# Refining a nanobody against an Enterobacteriaceae membrane protein

The target is a membrane protein from Enterobacteriaceae, or possibly one domain of it. The site is a stretch of strands and adjoining loops, rich in aromatic side chains, where a 126-residue nanobody binds in the model. All structures and binding effects described here are computed, and however plausible, they remain predictions.

Target sequence: MPKRYTDQTYYTGDNGYVLGWVAGYSFSLGSEKFSVTNWNEYEFDRDASYAAGNGGKDGINGAVALWWNATPHLTAGVQYRYADNKLGESFLQDGIIYSIKYLF

Starting nanobody: QVQLQESGGGLVQAGGSLRLSCAASGSTLLIDATGWYRQAPGKEREFVAGIDFDGSTDYADSVKGRFTISRDNAKNTVYLQMNSLKPEDTAVYYCAVVLRGFGPPPKRFRHFPAYWGQGTQVTVSS

Folding the sequences together gives this model.
């Protein structure tokens, strides 16, 4: 990941329109490498029947995470996920999530 | 930084097969997913296939059953096996990667590719 990264997108979702944006920042503390990441999807102008069952005309999913890139093969992270679970079919967790990734 | 190099494109007759490769180098630990995309002349770039960190795959409806995405982690390379090719598959094919922490795969394939390859031409003659 570059030192600073941002991007945004706009698309038609299943039940409304979606504005998405991401940001990332990489830094070092001594020899240790870290990244902070944020992603967001804001769904708005939801279909009326869907909105009635899903908390209104709009909603947001996203996360903020800190990643420790310990070696070229090992990274670990902690993230805070703020999920409107009715938007995200592939992951349903919100709150604090811990992750570990190893590349063999 | 991540660098991507596509290869394996070329000219093939309808019904034939090609295998595309996407080799990644640089800071590859941060790659969470890799996708293939294509752009035909006069058309918008479209998603073709994607593979995430846990091996889950996704395909555009137009290629399901004909194309297979796979990964060799030892080589940092993602492949697209394209069978039963049609003239409609003619396009420049690009690979792109999704970085860690920018949303859940596989839906991230469609929205936040961060690094792109330069593309490889696939031409399918009738």

Residues are numbered sequentially along each chain, without an antibody numbering scheme. The nanobody's CDR1 and CDR2 loops gather around target Lys101, while CDR3 spreads across the strands. Each candidate carries one nanobody substitution and is compared with the reference, the best design so far.

## 1. G101E

Nanobody Gly101, in CDR3, only grazes target Thr37, Asn38, Trp39 and Trp67. With glutamate here, the modelled interaction gets weaker. The candidate has no reliable placement on the target, perhaps because a charged side chain is hard to fit where the loop passes so close.

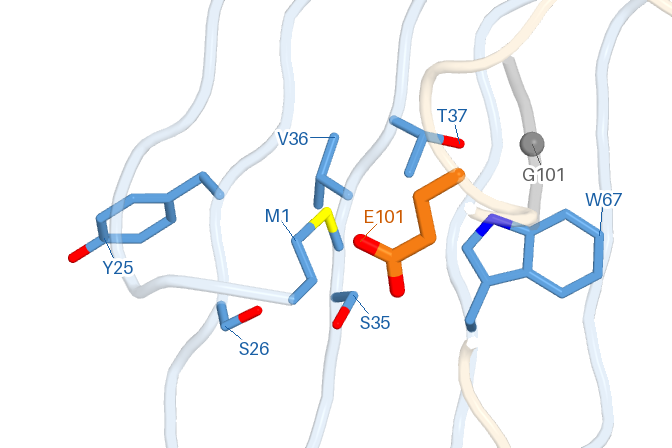
G101E overlaid on the earlier pose, with the old residue in gray, the new one in orange and target residues, including Thr37 and Trp67, in blue. Throughout, dashed lines are the polar contacts of just the one model drawn; a bond that most other predictions lack is treated as absent in the text.

## 2. L99M

Leu99, also in CDR3, rests against target Met1. Methionine is predicted to destabilize the complex severely, and no convincing binding geometry emerges. Both side chains are hydrophobic, so leucine's branched, less flexible shape may matter, though the original contact hardly explains so large a loss.

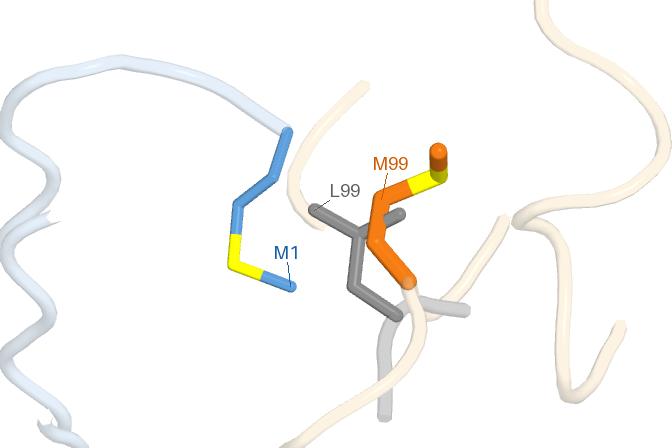
L99M beside target Met1.

## 3. R100F

Arg100 in CDR3 lies against target Trp67, Thr75 and Lys101 and hydrogen-bonds to Thr75. The phenylalanine candidate underperforms badly in silico. Its position on the target is uncertain; a broad, rigid ring may not fit the space that arginine's slender chain occupies.

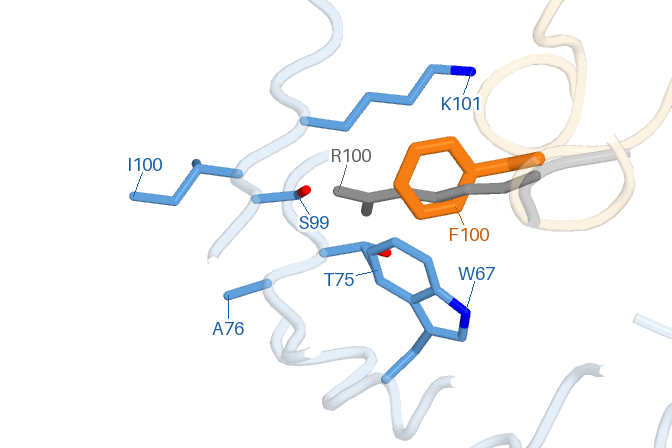
R100F with target Trp67, Thr75 and Lys101.

## 4. L30Y

Leu30 in CDR1 contacts target Met1. Tyrosine makes the modelled interaction stronger, and L30Y becomes the reference.

Tyr30 keeps the Met1 contact, while nanobody Leu99 takes over from Tyr115 against target Pro2. An aromatic face plausibly suits methionine's polarizable side chain, although the contacts change too little to establish the cause.

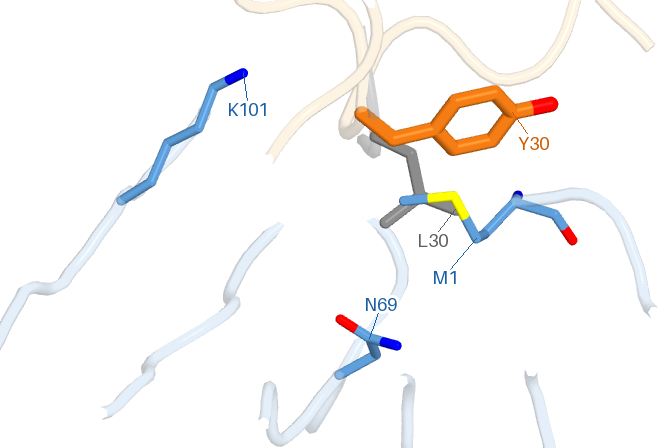
L30Y near target Met1, Asn69 and Lys101.

## 5. G101D

Aspartate now replaces the glycine that skims target Thr37, Asn38, Trp39 and Trp67. The candidate falls far behind the reference in silico and cannot be placed with confidence. Shortening the acidic side chain evidently offers no remedy, which suggests a problem with the charge or with having a side chain at all.

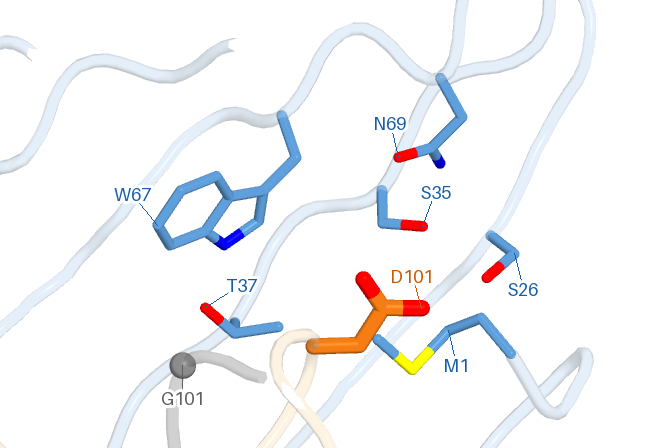
G101D overlaid on the earlier pose, near target Thr37, Trp67 and Asn69.

## 6. F53W

Phe53 in CDR2 leans on target Lys101. Tryptophan is predicted to destabilize the complex. It still reaches Lys101, but nanobody Leu29 loses contact with target Leu103, so the larger ring may disturb neighbouring packing without adding a partner of its own.

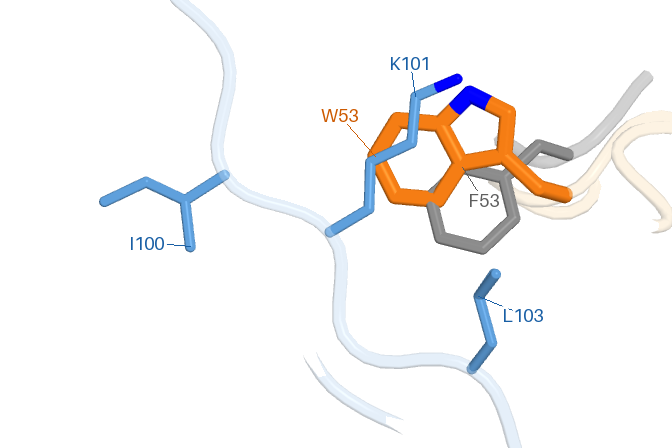
F53W with target Ile100, Lys101 and Leu103.

## 7. F112I

Phe112 in CDR3 covers target Thr9, Gly20, Trp21 and Val22. With isoleucine, the modelled interaction gets much weaker, and no dependable pose remains. A glycine in a strand leaves a shallow space that a flat ring can cover, and a shorter, branched side chain probably cannot do the same.

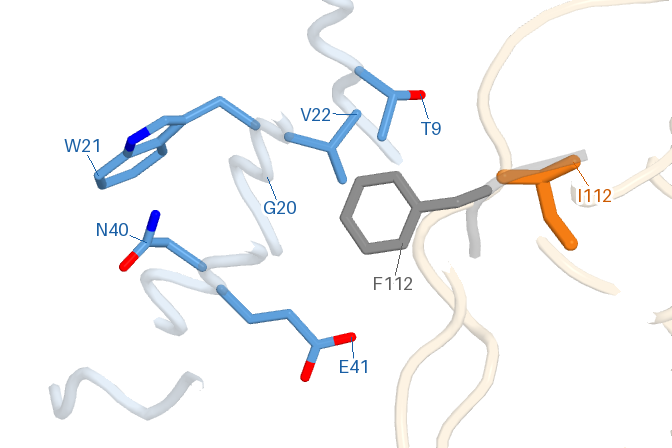
F112I over target Thr9, Gly20, Trp21 and Val22.

## 8. G103Y

Gly103 in CDR3 makes a backbone hydrogen bond to target Trp39. The tyrosine candidate underperforms by a wide margin in silico, with no well-defined binding mode. Glycine permits backbone angles that other residues disfavor, and the loop may need them here.

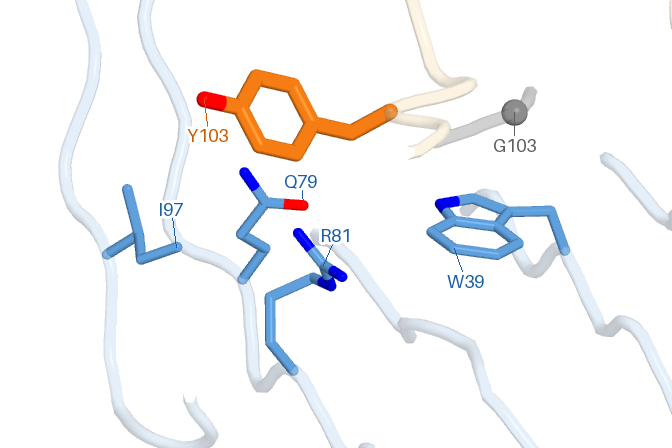
G103Y overlaid on the earlier pose, near target Trp39, Gln79 and Arg81.

## 9. R100L

In the reference, Arg100 contacts target Trp67, Thr75 and Lys101. Leucine is predicted to stabilize the complex, so R100L joins L30Y in the new reference.

Leu100 keeps only the Trp67 contact, and nanobody His111 loses a hydrogen bond to target Tyr11. Lost contacts do not explain a gain, but leucine may sit comfortably on the tryptophan while removing a positive charge near target Lys101. Phenylalanine also removed that charge, albeit before L30Y, so size and shape seem to count too.

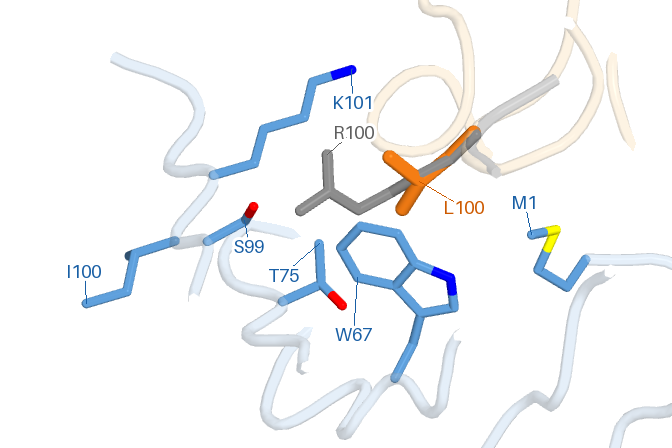
R100L with target Trp67, Thr75 and Lys101.

## 10. G103F

In the updated reference, Gly103 only brushes target Trp39. Phenylalanine makes the modelled interaction far weaker.

The ring has only marginal contact with target Trp39, Gln79 and Arg81. Meanwhile, nanobody Phe102 loses target Ala23 and Gly24, and nanobody Gln1 loses its hydrogen bond to the target's Met1 backbone. The added bulk appears to unsettle the loop for little return.

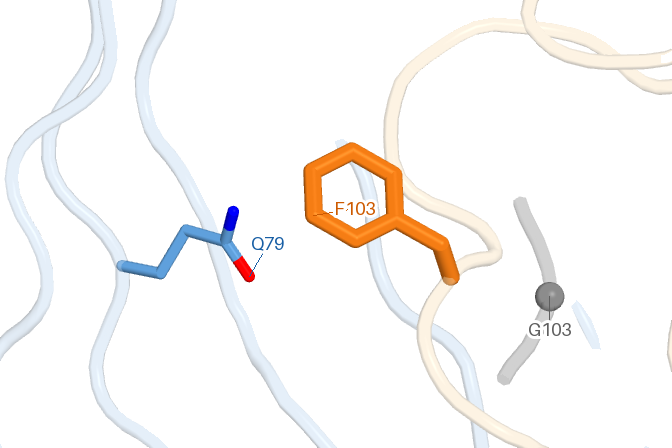
G103F near target Gln79, with the old nanobody overlaid on the new pose.

## 11. G103Y

Tyrosine again replaces the glycine beside target Trp39, this time with Leu100 present. A large destabilization is predicted.

Tyr103 scarcely meets Trp39. Nanobody Leu100 gains contact with target Thr75, while the bond from nanobody Gln1 to target Met1 disappears. A similar result in both backgrounds suggests that the difficulty belongs to position 103 itself.

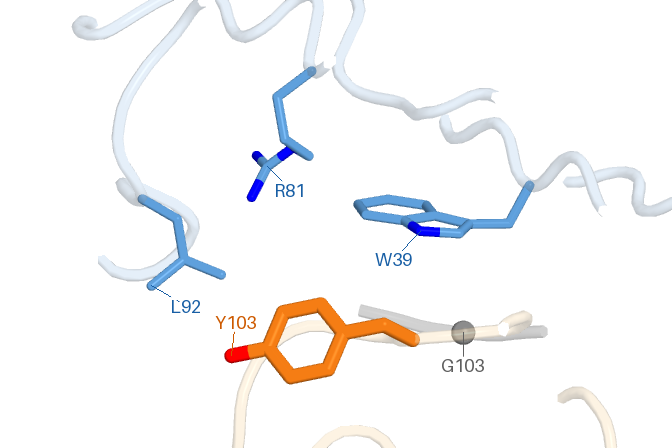
G103Y with target Trp39, Arg81 and Leu92.

## 12. G103W

Tryptophan takes the place of Gly103 and its faint contact with target Trp39. In silico, this candidate heavily underperforms the reference. Even this large ring makes only a glancing contact with Trp39, and nothing in the contacts accounts for the loss. Strain in the loop would fit all the aromatic substitutions here.

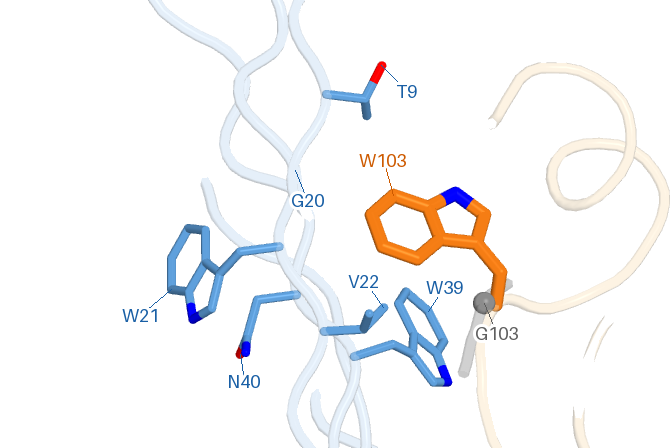
G103W with target Trp21, Val22, Trp39 and Asn40.

## 13. G101V

Valine replaces Gly101, which lightly contacts target Thr37, Asn38, Trp39 and Trp67. The modelled interaction weakens sharply, leaving no trustworthy pose. Since valine is uncharged, charge alone is unlikely to explain the losses at this position.

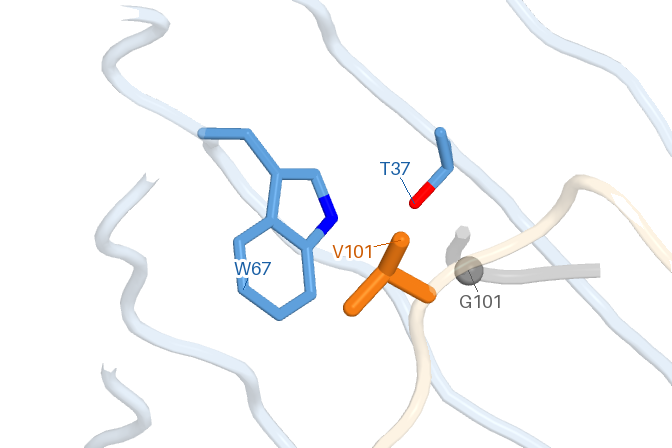
G101V beside target Thr37 and Trp67.

## 14. F112Y

Phe112 now sits against target Thr9, Gly20, Val22 and Glu41. The tyrosine candidate outperforms the reference in silico and replaces it, carrying L30Y/R100L/F112Y forward.

Tyr112 gives up Gly20, keeps the other partners and adds a hydrogen bond to Glu41. Nanobody His111 gains a backbone hydrogen bond to target Thr9, although the bond from nanobody Gln1 to target Met1 is lost. Tyrosine probably helps by keeping the ring that isoleucine lacked and offering a hydroxyl to the nearby carboxylate.

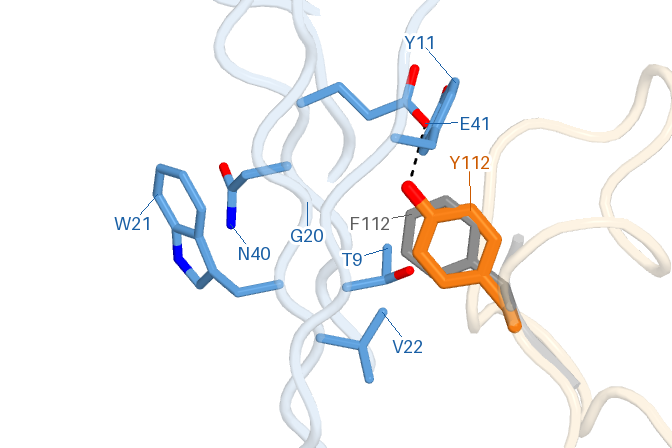
F112Y with target Thr9, Gly20, Val22 and Glu41.

## 15. Y30R

Tyr30 contacts target Met1 and Asn69 in the current reference. Arginine is predicted to destabilize the complex.

Arg30 keeps Asn69 but trades Met1 for target Pro72, and it hydrogen-bonds to the backbone of target Thr71 and Pro72. Nanobody Leu100 also gains target Lys101. New hydrogen bonds must repay the cost of displacing water, and these apparently do not make up for the lost packing on Met1.

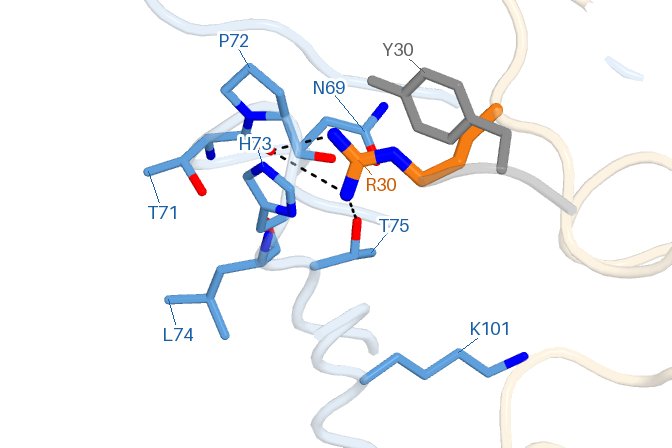
Y30R with target Asn69, Thr71 and Pro72.

## 16. L29H

Leu29 in CDR1 nestles among target Pro72, His73, Leu74, Thr75, Lys101 and Leu103, with a backbone hydrogen bond to Lys101. Histidine weakens the modelled interaction.

His29 retains only Pro72. Nanobody His111 also loses its bond to target Thr9, while nanobody Leu99 regains target Met1. A polar ring seems a poor match for the largely nonpolar surfaces that surround the leucine.

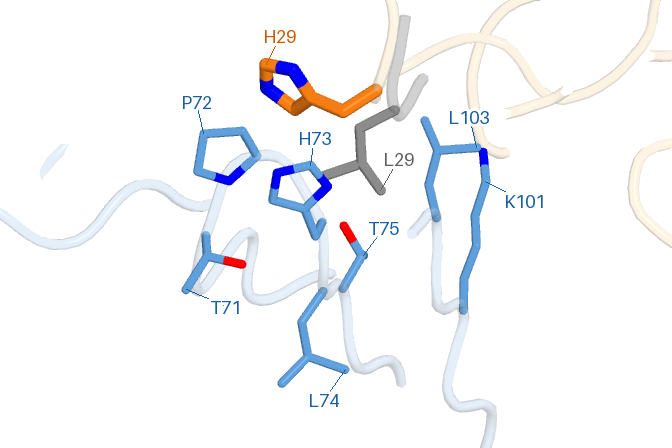
L29H with target Pro72, His73, Leu74, Thr75, Lys101 and Leu103.

## 17. G101S

Serine replaces Gly101, which here just skirts target Thr37, Asn38 and Trp39. The candidate underperforms greatly in silico, and its pose is unresolved. Acidic, hydrophobic and small polar residues have all lost ground here, pointing to a need for glycine's tiny size or backbone freedom.

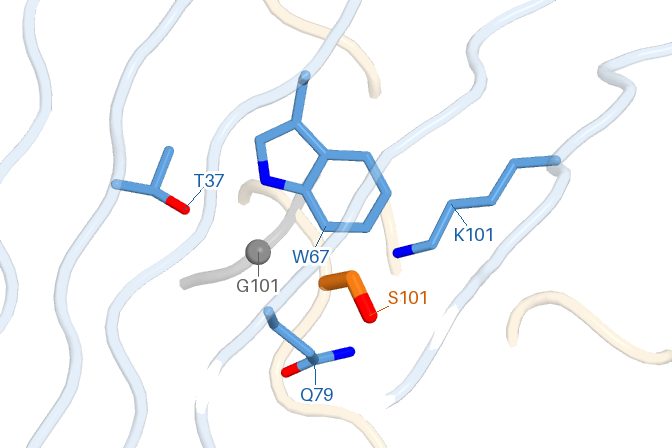
G101S near target Thr37 and Trp67.

## What this target wants from a binder

The best design overall is L30Y/R100L/F112Y. It far outperforms the starting nanobody in silico, and its interface is predicted with confidence.

Final nanobody: QVQLQESGGGLVQAGGSLRLSCAASGSTLYIDATGWYRQAPGKEREFVAGIDFDGSTDYADSVKGRFTISRDNAKNTVYLQMNSLKPEDTAVYYCAVVLLGFGPPPKRFRHYPAYWGQGTQVTVSS

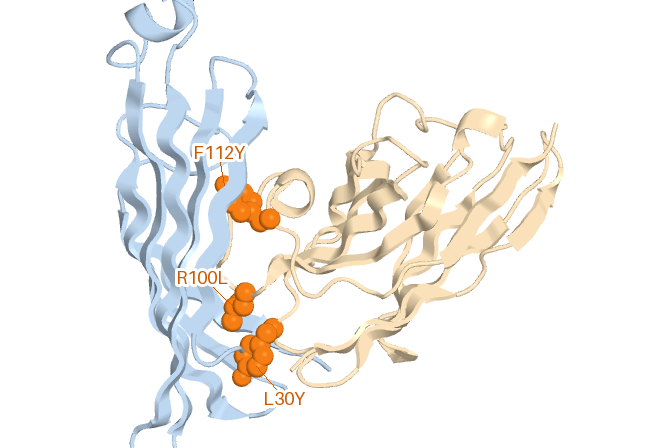
The whole final complex, with the target in pale blue, the nanobody in pale orange and the L30Y/R100L/F112Y side chains as orange spheres.

Around target Lys101, the predictions favor nonpolar packing supported by polar bonds. Nanobody Leu29 fills the patch from target Pro72 to Thr75, and Phe53 lies against target Lys101 and Leu103. The backbones of nanobody Leu29 and Ile31 hydrogen-bond to that lysine, and Asp32 forms a salt bridge with it. Near the target's N-terminus, the preferred residues are tyrosine at nanobody position 30, against target Met1 and Asn69, and leucine at 99, against target Pro2.

Along the strands, the predictions favor a compact hydrophobic side chain at nanobody position 100, against target Trp67 and Thr75. At 112 they favor an aromatic ring, preferably with a hydroxyl for target Glu41. Nanobody Phe102 covers a broad patch around target Val22, with further support from Pro104, Pro105, His111 and Ala114, though none of these was varied.

The predictions argue against replacing nanobody Gly101, or putting an aromatic ring in place of Gly103, even though both glycines make little contact. They also disfavor larger rings at 53, phenylalanine at 100, methionine at 99, isoleucine at 112, and polar replacements that give up the packing at 29 or 30.